Substitutions in an antibody Fv against a Bacillota DUF1858 domain-containing protein

Target sequence: MKKITENTKIIEVLKMDPNTAEIFFEFGMHCIGCPHASGESLGQASRAHGVDTDLLIEKLNEYFSH

Starting Fv: VH: QVQLQESGPGLVKPSETLSLTCTVSGGSINGRGYSWGWIRQPPGKGLEWIGSINHSGITRYNPSLKSRVTISVDTSKNQFSLKMNSMTAADTAVYYCARIALLRVSESPGRIVFVFEYWGQGTLVTVSS VL: QSALTQPPSVSGAPGQRVAISCTGSSANIGDGVNVHWYQQLPRTAPKLLIYGTYNRPSGVPDRFSGSQSGTSASLVITGLQPEDEADYFCQSFDYGQNTRVFGTGTKVTVL

The two are predicted to dock like this:
């Protein structure tokens, strides 16, 4: 299973499963489906928006476990 | 267990601002991973999500309402609030506050979902001159 | 903006089976988006009934079940009881509009 890190791009996670859009939404990642914003890494986007990056990454990895 | 209670005026004049407060008891509003939301229901009609605020203080709004809505938290009072500007008769509704919680889905793949877990009893807000 | 579409009402006698459809689009129900169901008894707040399309929270009887296929979800009540008379709302996340959407609601009447 591929491990998600702060260097993983938002678009990569959305391509793995579009249902992850709600996780991004709830944590405060605004530009789901926006051009160019989805090319940011999780770390880049979360720092720009004050997101709880460690929890976001934890929940994304939990989502894809199994 | 967590309980939520809405408070605020039941009558608002057209063009004025609605201000509601939700008091949380039996748990902390700062709980990591929880969000706190507002939902409304016009009389005899369906439910509409207004917006929410997460544990990091980040707000999300229904795009159709975003220009008029502000949600905020007062952690010292264990409360969150709704402010909605420019009220019209179409905004007459029962307003609910709710905790948005993350649940684990047992089906494969093992997904997580966000649900409106606990709801307040609701408060009717009438917009009338 | 657009709500998920539900029939306005369904009815059944005690002991019967009723089904409530919830129809949306590929951005909210299709492609494996999870659907949640809420029960609203008369003059009360909604209560979570089904989450993640198939799952019952603790305390919800197993006569309530959910499913999803294509751009539709369904709530089924078997062994219908008088206390099941309520409004039922489906809910999902619309990732095209970045918003949470509710269904139009279905009143279940027990005859």
């Amino acid at each position: 299973m591929k491990k998600i890190t702060e260097n993983t791009k938002i678009i990569e996670v959305l391509k793995m499963d579009p249902n992850t859009a709600e996780i991004f939404f709830e944590f405060g990642m605004h530009c789901i489906g926006c051009p160019h914003a989805s090319g940011e890494s999780l770390g880049q986007a979360s720092r720009a928006h004050g997101v709880d990056t460690d929890l976001l990454i934890e929940k994304l990895n939990e989502y894809f476990s199994h | 267990q967590v309980q939520l209670q809405e408070s605020g005026p039941g009558l608002v004049k057209p063009s004025e601002t609605l201000s509601l407060t939700c008091t949380v008891s039996g748990g902390s509003i700062n709980g990591r991973g929880y969000s706190w939301g507002w939902i409304r229901q016009p009389p005899g009609k369906g439910l509409e999500w207004i917006g929410s605020i997460n544990h990091s203080g980040i707000t999300r709004y229904n795009p159709s309402l975003k220009s008029r809505v502000t949600i905020s938290v007062d952690t010292s009072k264990n409360q969150f609030s709704l402010k909605m500007n420019s009220m019209t008769a179409a905004d007459t509704a029962v307003y609910y506050c709710a905790r948005i919680a993350l649940l684990r889905v047992s089906e494969s793949p093992g997904r997580i979902v966000f649900v409106f877990e606990y709801w307040g009893q609701g408060t009717l807000v009438t917009v009338s001159s | 903006q657009s709500a998920l579409t539900q029939p306005p009402s369904v009815s059944g006698a005690p002991g019967q089976r009723v089904a409530i459809s919830c129809t949306g689009s590929s951005a909210n129900i299709g492609d494996g988006v999870n659907v949640h169901w809420y029960q609203q008894l008369p003059r009360t707040a909604p209560k979570l009934l089904i989450y993640g399309t198939y799952n019952r929270p603790s305390g919800v009887p197993d006569r309530f079940s959910g499913s999803q296929s294509g751009t539709s979800a369904s709530l089924v009540i078997t062994g219908l009881q008088p206390e099941d008379e309520a409004d039922y709302f489906c809910q999902s996340f619309d990732y095209g509009q970045n918003t949470r959407v509710f269904g139009t609601g279905t009143k279940v009447t027990v005859l």

The site was largely helical and mixed acidic and hydrophobic side chains. The Fv met target E22, I23, F25 and E26 at the centre, with G28, H30 and D52 toward heavy-chain CDR-H1 and CDR-H2, and K59, E62 and Y63 against CDR-H3. All structures and effects on binding were derived from computational prediction, and none was measured.

Numbering is sequential along each chain. Antibody residues are marked heavy-chain or light-chain, and unmarked residues belong to the target. The parent is the best design at the time of each variant.

1. Heavy-chain L102E/G110P with light-chain F93Y was predicted to reduce affinity. In CDR-H3, the glutamate turned packing on K59 into a salt bridge and the proline reached H66, while the CDR-L3 tyrosine kept the contacts with A21, E22 and F25. However, heavy-chain R32 and H55 both lost D52, which may have outweighed the gains.

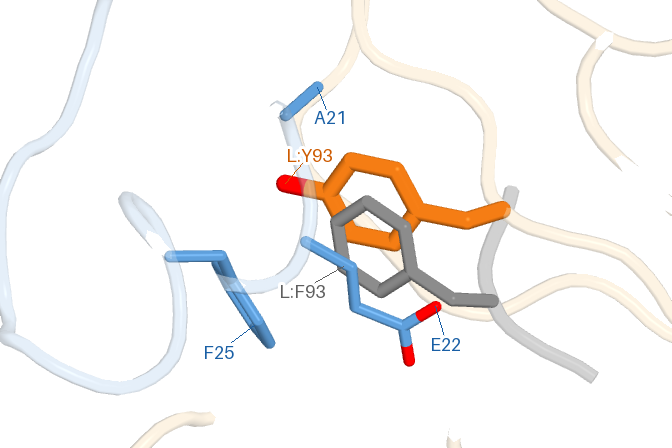
Light-chain F93Y beside A21, E22 and F25, with the old side chain gray, the new one orange and target residues blue. Throughout, dashed lines are the polar contacts of just the one model drawn; only those that persist from model to model count as bonds in the text.

2. Heavy-chain I112V with light-chain F93S reduced predicted binding sharply. The CDR-H3 isoleucine had packed on I23, K59 and E62, and the phenylalanine on A21, E22 and F25. No reliable complex emerged, perhaps because both smaller side chains left hydrophobic surface uncovered.

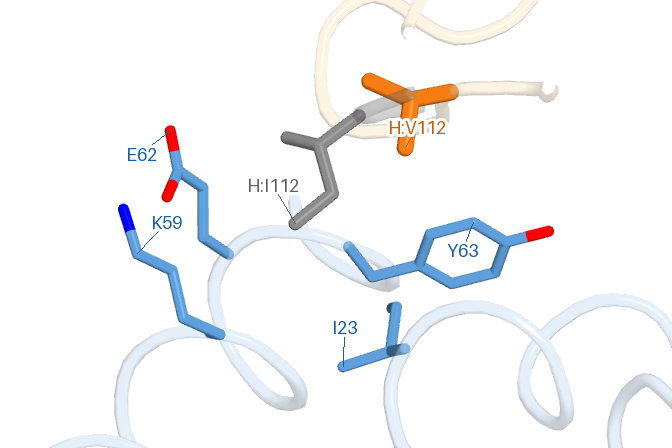
Heavy-chain I112V with I23, K59, E62 and Y63.

3. For this binder, heavy-chain R111K with light-chain F93Y/R100Y was expected to hinder binding greatly. The model could not place the Fv with confidence. Heavy-chain R111 had rested on Y63, and light-chain R100 in CDR-L3 had paired with both E22 and E26. Tyrosine cannot form those salt bridges, making their loss a plausible cause.

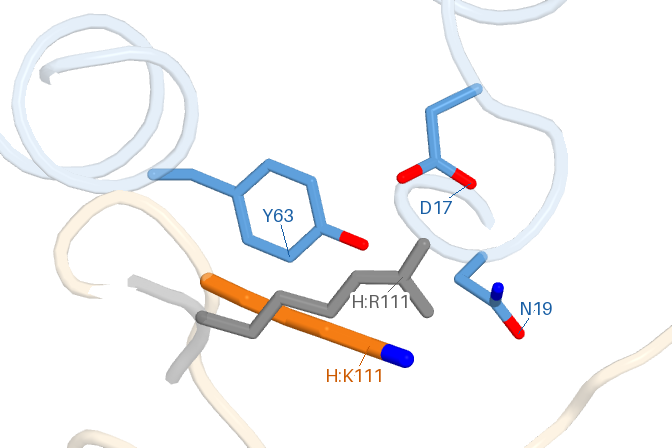
Heavy-chain R111K laid onto the parent's pose, near D17, N19 and Y63.

4. Heavy-chain R60V/R111F/I112E came out as a much looser binder in the prediction, with no dependable pose. Valine could not reproduce the CDR-H2 arginine's hydrogen bonds to H30 and the backbone of F25 and G28. The new glutamate also put an acid where isoleucine had touched I23 and the acidic E62.

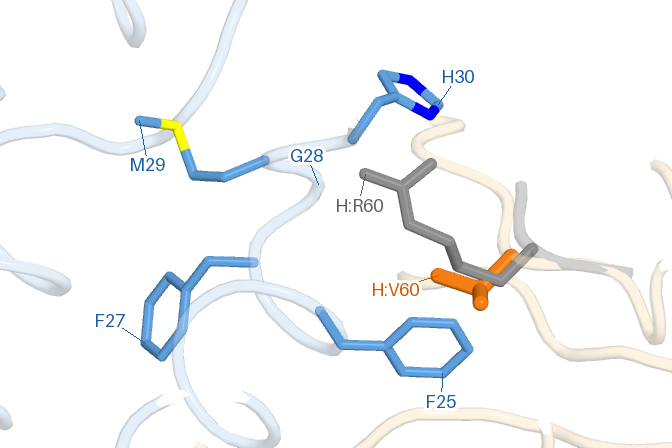
Heavy-chain R60V laid onto the parent's pose, near F25, G28 and H30.

5. In terms of predicted binding, heavy-chain L102F/R104H/F114L was a large step backward. These CDR-H3 positions had supplied packing on K59, a salt bridge to E62, and packing on E22, I23 and E26, respectively. A shorter, mostly neutral histidine would probably lose the salt bridge, but the pose was too uncertain to tell.

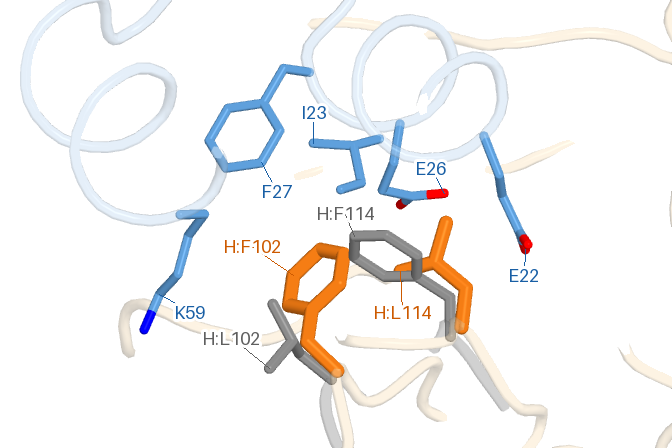
Heavy-chain F114L and L102F laid onto the parent's pose, near E22, I23, E26 and K59.

6. Heavy-chain S52G/I58E/R111L was predicted to be affinity-reducing, and the Fv docked differently. In CDR-H2, the glycine lost a faint contact with E26, and position 58 left G28 and V51 for Y63. The leucine moved from Y63 to C31. A charge may have been ill-suited to the nonpolar G28 and V51 patch.

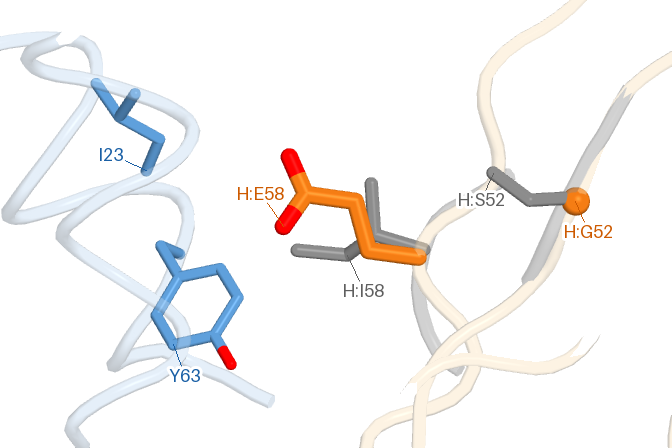
Heavy-chain I58E and S52G with I23 and Y63, the parent laid onto the new pose.

7. Heavy-chain R32T/R111N with light-chain G32Q greatly weakened modelled binding and left the pose unresolved. The CDR-H1 arginine had paired with D52 and packed on L55, which a short, neutral threonine could hardly replace. The CDR-L1 glycine had bonded to N19 through its backbone, where a side chain may have been awkward.

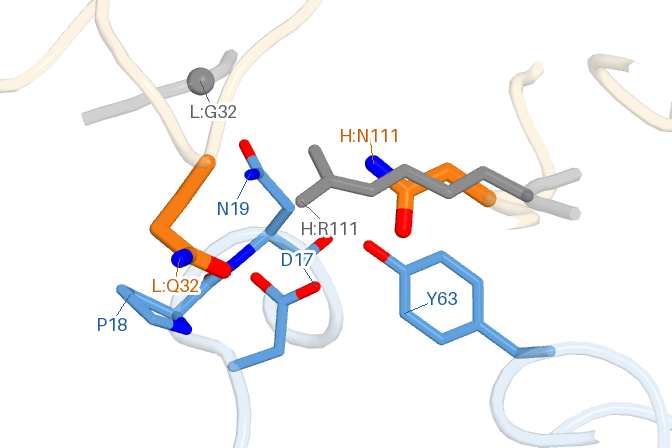
Heavy-chain R111N and light-chain G32Q laid onto the parent's pose, near P18, N19 and Y63.

8. Heavy-chain R32L/S52T with light-chain D31S hindered predicted binding. The leucine made no lasting contact, and the threonine and serine only grazed E26 and P18. Heavy-chain H55 lost D52, and heavy-chain I58 lost G28 and V51. New light-chain packing on P18, N19 and F25 apparently did not compensate for releasing that edge.

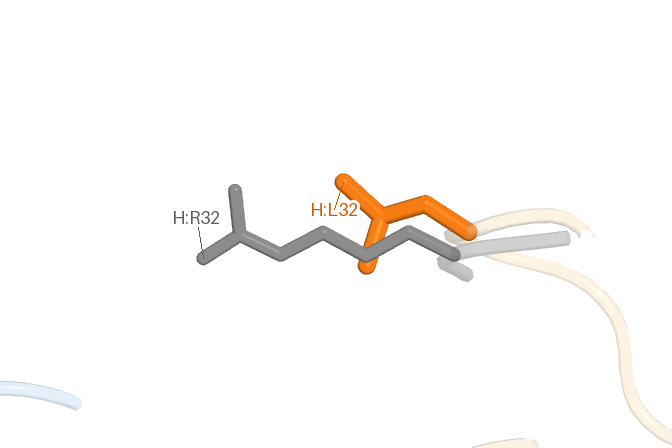
Heavy-chain R32L, with the parent laid onto the new pose and no target residue close enough to draw.

9. Heavy-chain S35T with light-chain G32E/F93D was likely far looser than the parent, according to the model, which found no convincing pose. The CDR-H1 serine had hydrogen-bonded to E26. The light-chain substitutions added two acids facing an acidic site, one replacing the ring against E22 and F25, so repulsion was a reasonable explanation.

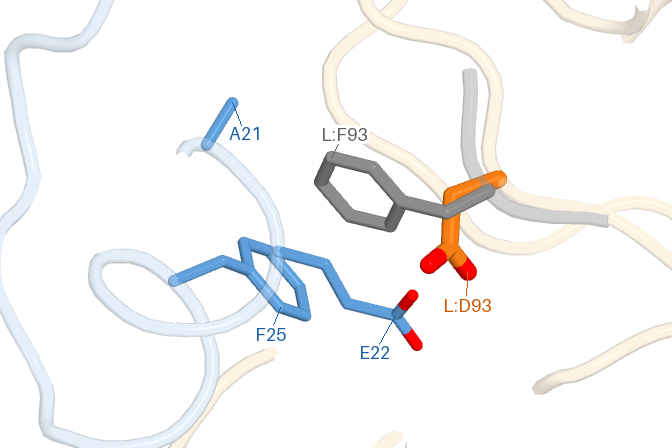
Light-chain F93D laid onto the parent's pose, near A21, E22 and F25.

10. In terms of predicted binding, heavy-chain F114I with light-chain N98Q was a large improvement, and it became the parent. The isoleucine kept the packing on E22, I23 and E26, and the CDR-L3 glutamine stayed on F25. Light-chain R100 gained packing on F25, while heavy-chain I112 lost K59. The centre may have fitted more snugly, but such modest contact changes did not explain the size of the gain.

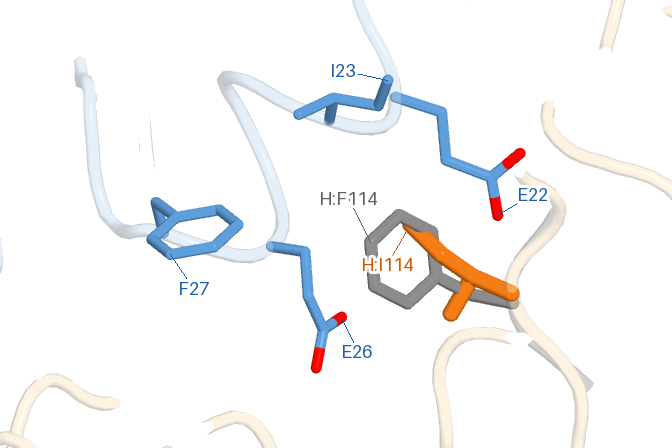
Heavy-chain F114I with E22, I23, E26 and F27.

11. Heavy-chain I58L/L102Y/G110N was predicted to lower affinity substantially. The Fv adopted another pose: position 58 went from G28 and V51 to Y63, the tyrosine left K59 to hydrogen-bond with N19 and E22, and the asparagine met I11 and G33. These contacts replaced the parent's arrangement instead of adding to it.

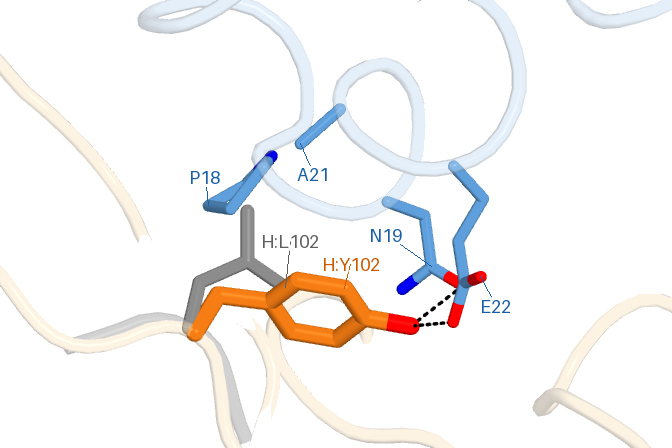
Heavy-chain L102Y with P18, N19, A21 and E22, the parent laid onto the new pose.

12. Heavy-chain R60V with light-chain F93R cut computed binding severely, and no credible pose remained. Both original residues had packed on F25. As in variant 4, valine offered no side-chain donor for the target backbone, while arginine put a flexible, charged group in place of an aromatic ring.

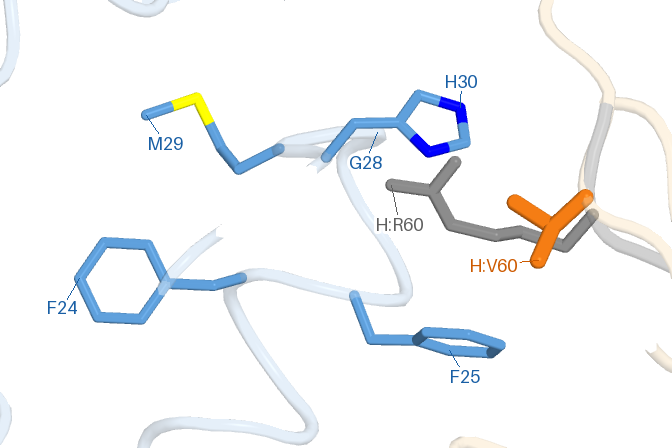
Heavy-chain R60V laid onto the parent's pose, near F25, G28, M29 and H30.

13. For this binder, heavy-chain R32K/S35Y was predicted to be a major hindrance. Despite its charge, the lysine held neither D52 nor L55, and the tyrosine replaced the hydrogen bond to E26 with packing. The pose shifted, possibly to accommodate the ring, and heavy-chain N54 and H55 lost their hydrogen bonds.

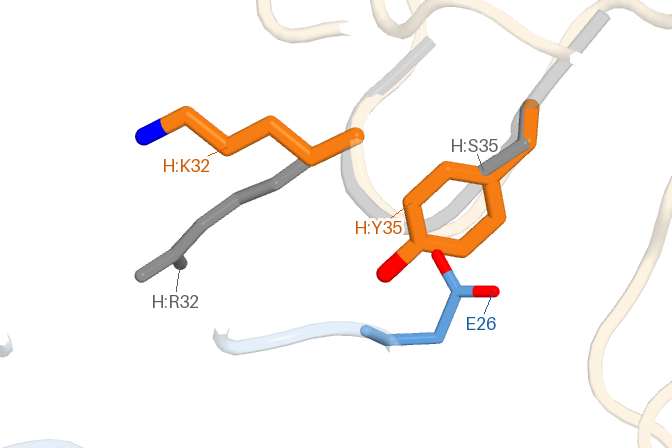
Heavy-chain R32K and S35Y with E26, the parent laid onto the new pose.

14. Heavy-chain R32Y/S56D with light-chain F93W was modelled as much looser than the parent, without a trustworthy pose. It removed the cation that paired with D52 and put an acid where the CDR-H2 serine had brushed G50 and D52. Tryptophan may also have been too bulky against A21, E22 and F25.

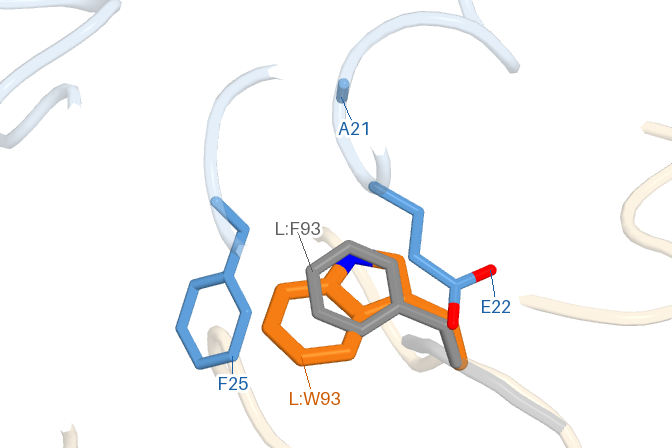
Light-chain F93W laid onto the parent's pose, near A21, E22 and F25.

15. Heavy-chain R60N/R111K/I112F was an improvement in predicted binding and became the parent. The asparagine kept the packing and backbone hydrogen bond at F25, gave up G28 and M29, and bonded to H30. The lysine stayed on Y63 and gained a salt bridge to D17. The phenylalanine packed on I23, K59 and Y63, where isoleucine had touched E62 and Y63, suggesting fuller coverage between the helices. Hydrogen bonds also formed from heavy-chain T59 to H30, heavy-chain P109 to S65 and light-chain N34 to N19. No substitution could be credited alone, and heavy-chain R111K had also been part of variant 3.

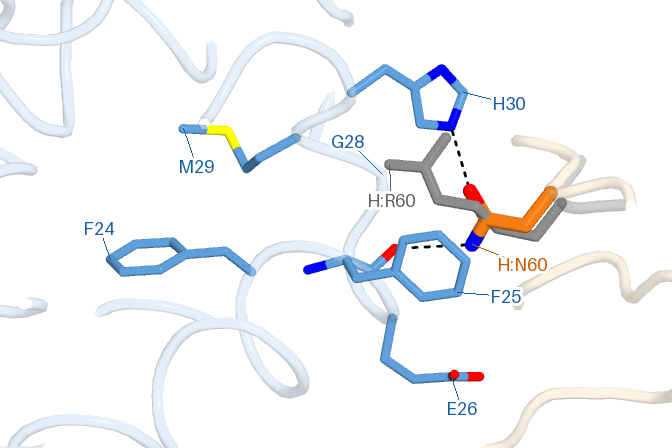
Heavy-chain R60N with F25, E26, G28, M29 and H30.

16. Heavy-chain H55R/I100R was predicted to be strongly affinity-reducing. At CDR-H3 position 100, which had scarcely touched E26, arginine formed salt bridges to E22 and E26. But position 55 lost its bond to D52, heavy-chain R32 lost D52 and L55, and heavy-chain N54 lost the E26 backbone. Light-chain R100 already paired with both glutamates, so a second cation may have added little.

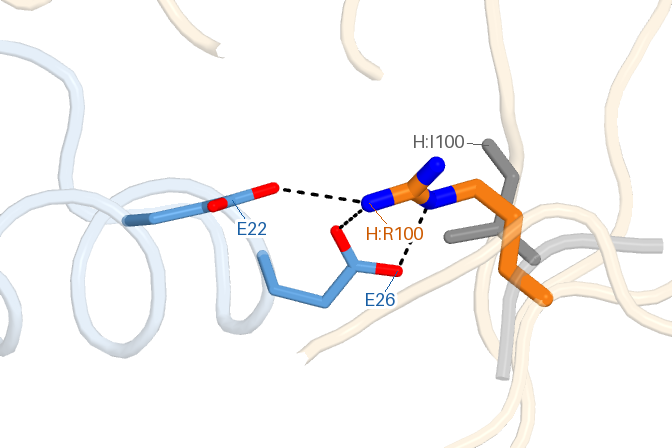
Heavy-chain I100R with E22 and E26.

17. Heavy-chain P109G with light-chain N34Y did essentially nothing to predicted binding, and the parent was kept. The CDR-L1 tyrosine retained the backbone bond to N19 and traded the side-chain bond for packing. The glycine lost its bond to S65, but heavy-chain G110 and K111 made backbone bonds to S65 and Y63, apparently balancing the losses.

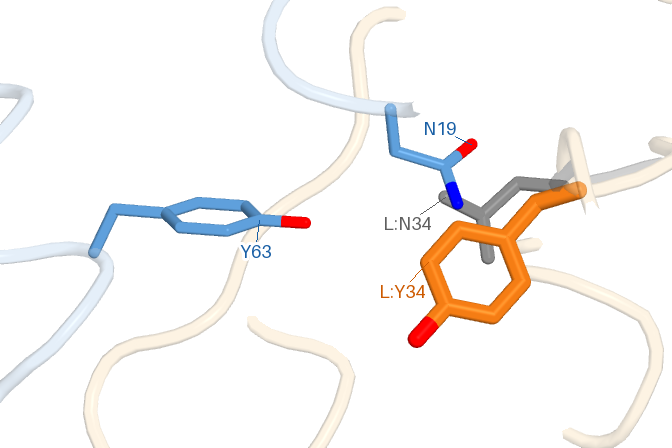
Light-chain N34Y with N19 and Y63.

18. Heavy-chain S56E/L102S with light-chain G96I was binding-neutral in the prediction and was not carried forward. The glutamate sat near the like-charged D52, the serine gave up K59, and light-chain position 96 remained out of contact. Heavy-chain R32 left D52 and L55 but paired with E58, which may have offset the loss.

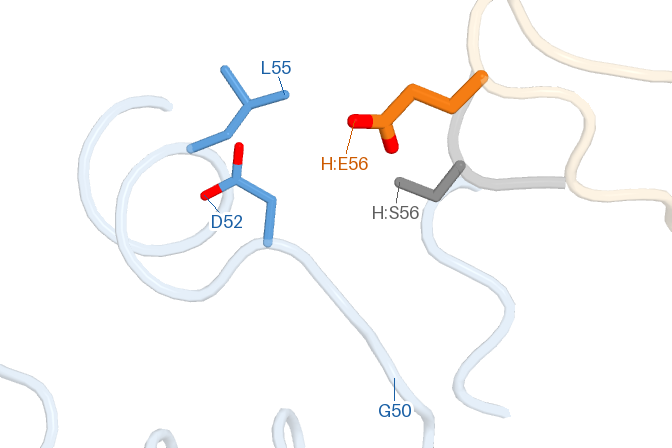
Heavy-chain S56E with G50, D52 and L55.

The best design was variant 15, carrying heavy-chain R60N/R111K/I112F/F114I and light-chain N98Q. Its interface was confidently modelled, and its predicted binding was far better than that of the starting Fv.

Final Fv: VH: QVQLQESGPGLVKPSETLSLTCTVSGGSINGRGYSWGWIRQPPGKGLEWIGSINHSGITNYNPSLKSRVTISVDTSKNQFSLKMNSMTAADTAVYYCARIALLRVSESPGKFVIVFEYWGQGTLVTVSS VL: QSALTQPPSVSGAPGQRVAISCTGSSANIGDGVNVHWYQQLPRTAPKLLIYGTYNRPSGVPDRFSGSQSGTSASLVITGLQPEDEADYFCQSFDYGQQTRVFGTGTKVTVL

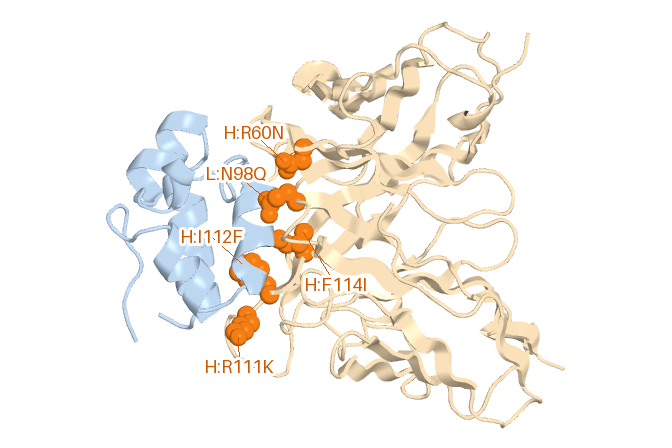
The final complex, with the target pale blue, the binder pale orange and side chains that differ from the start as orange spheres.

The predictions favored hydrophobic packing at the centre with polar anchors around it, although substitutions were always tested together and single-position preferences remain inferences. At the centre, they favored light-chain F93 and Q98 and heavy-chain W49 on F25, heavy-chain I114 over E22, I23 and E26, and heavy-chain F112 across I23, K59 and Y63. Every variant that replaced light-chain F93 fared worse.

The acids were best met by cations at light-chain R100 for E22 and E26, heavy-chain R104 for E62, heavy-chain K111 for D17 and heavy-chain R32 for D52. Every variant that replaced that last arginine also fared worse. Hydrogen bonds from heavy-chain S35, N54, H55 and N60 and nonpolar packing from heavy-chain I58 completed the site. Heavy-chain positions 56, 102 and 109 and light-chain positions 34 and 96 tolerated some change.

The predictions argued against acids in the central packing positions, valine at heavy-chain 60, bulk at heavy-chain 35, and new salt bridges gained while the D52 edge was left unanchored.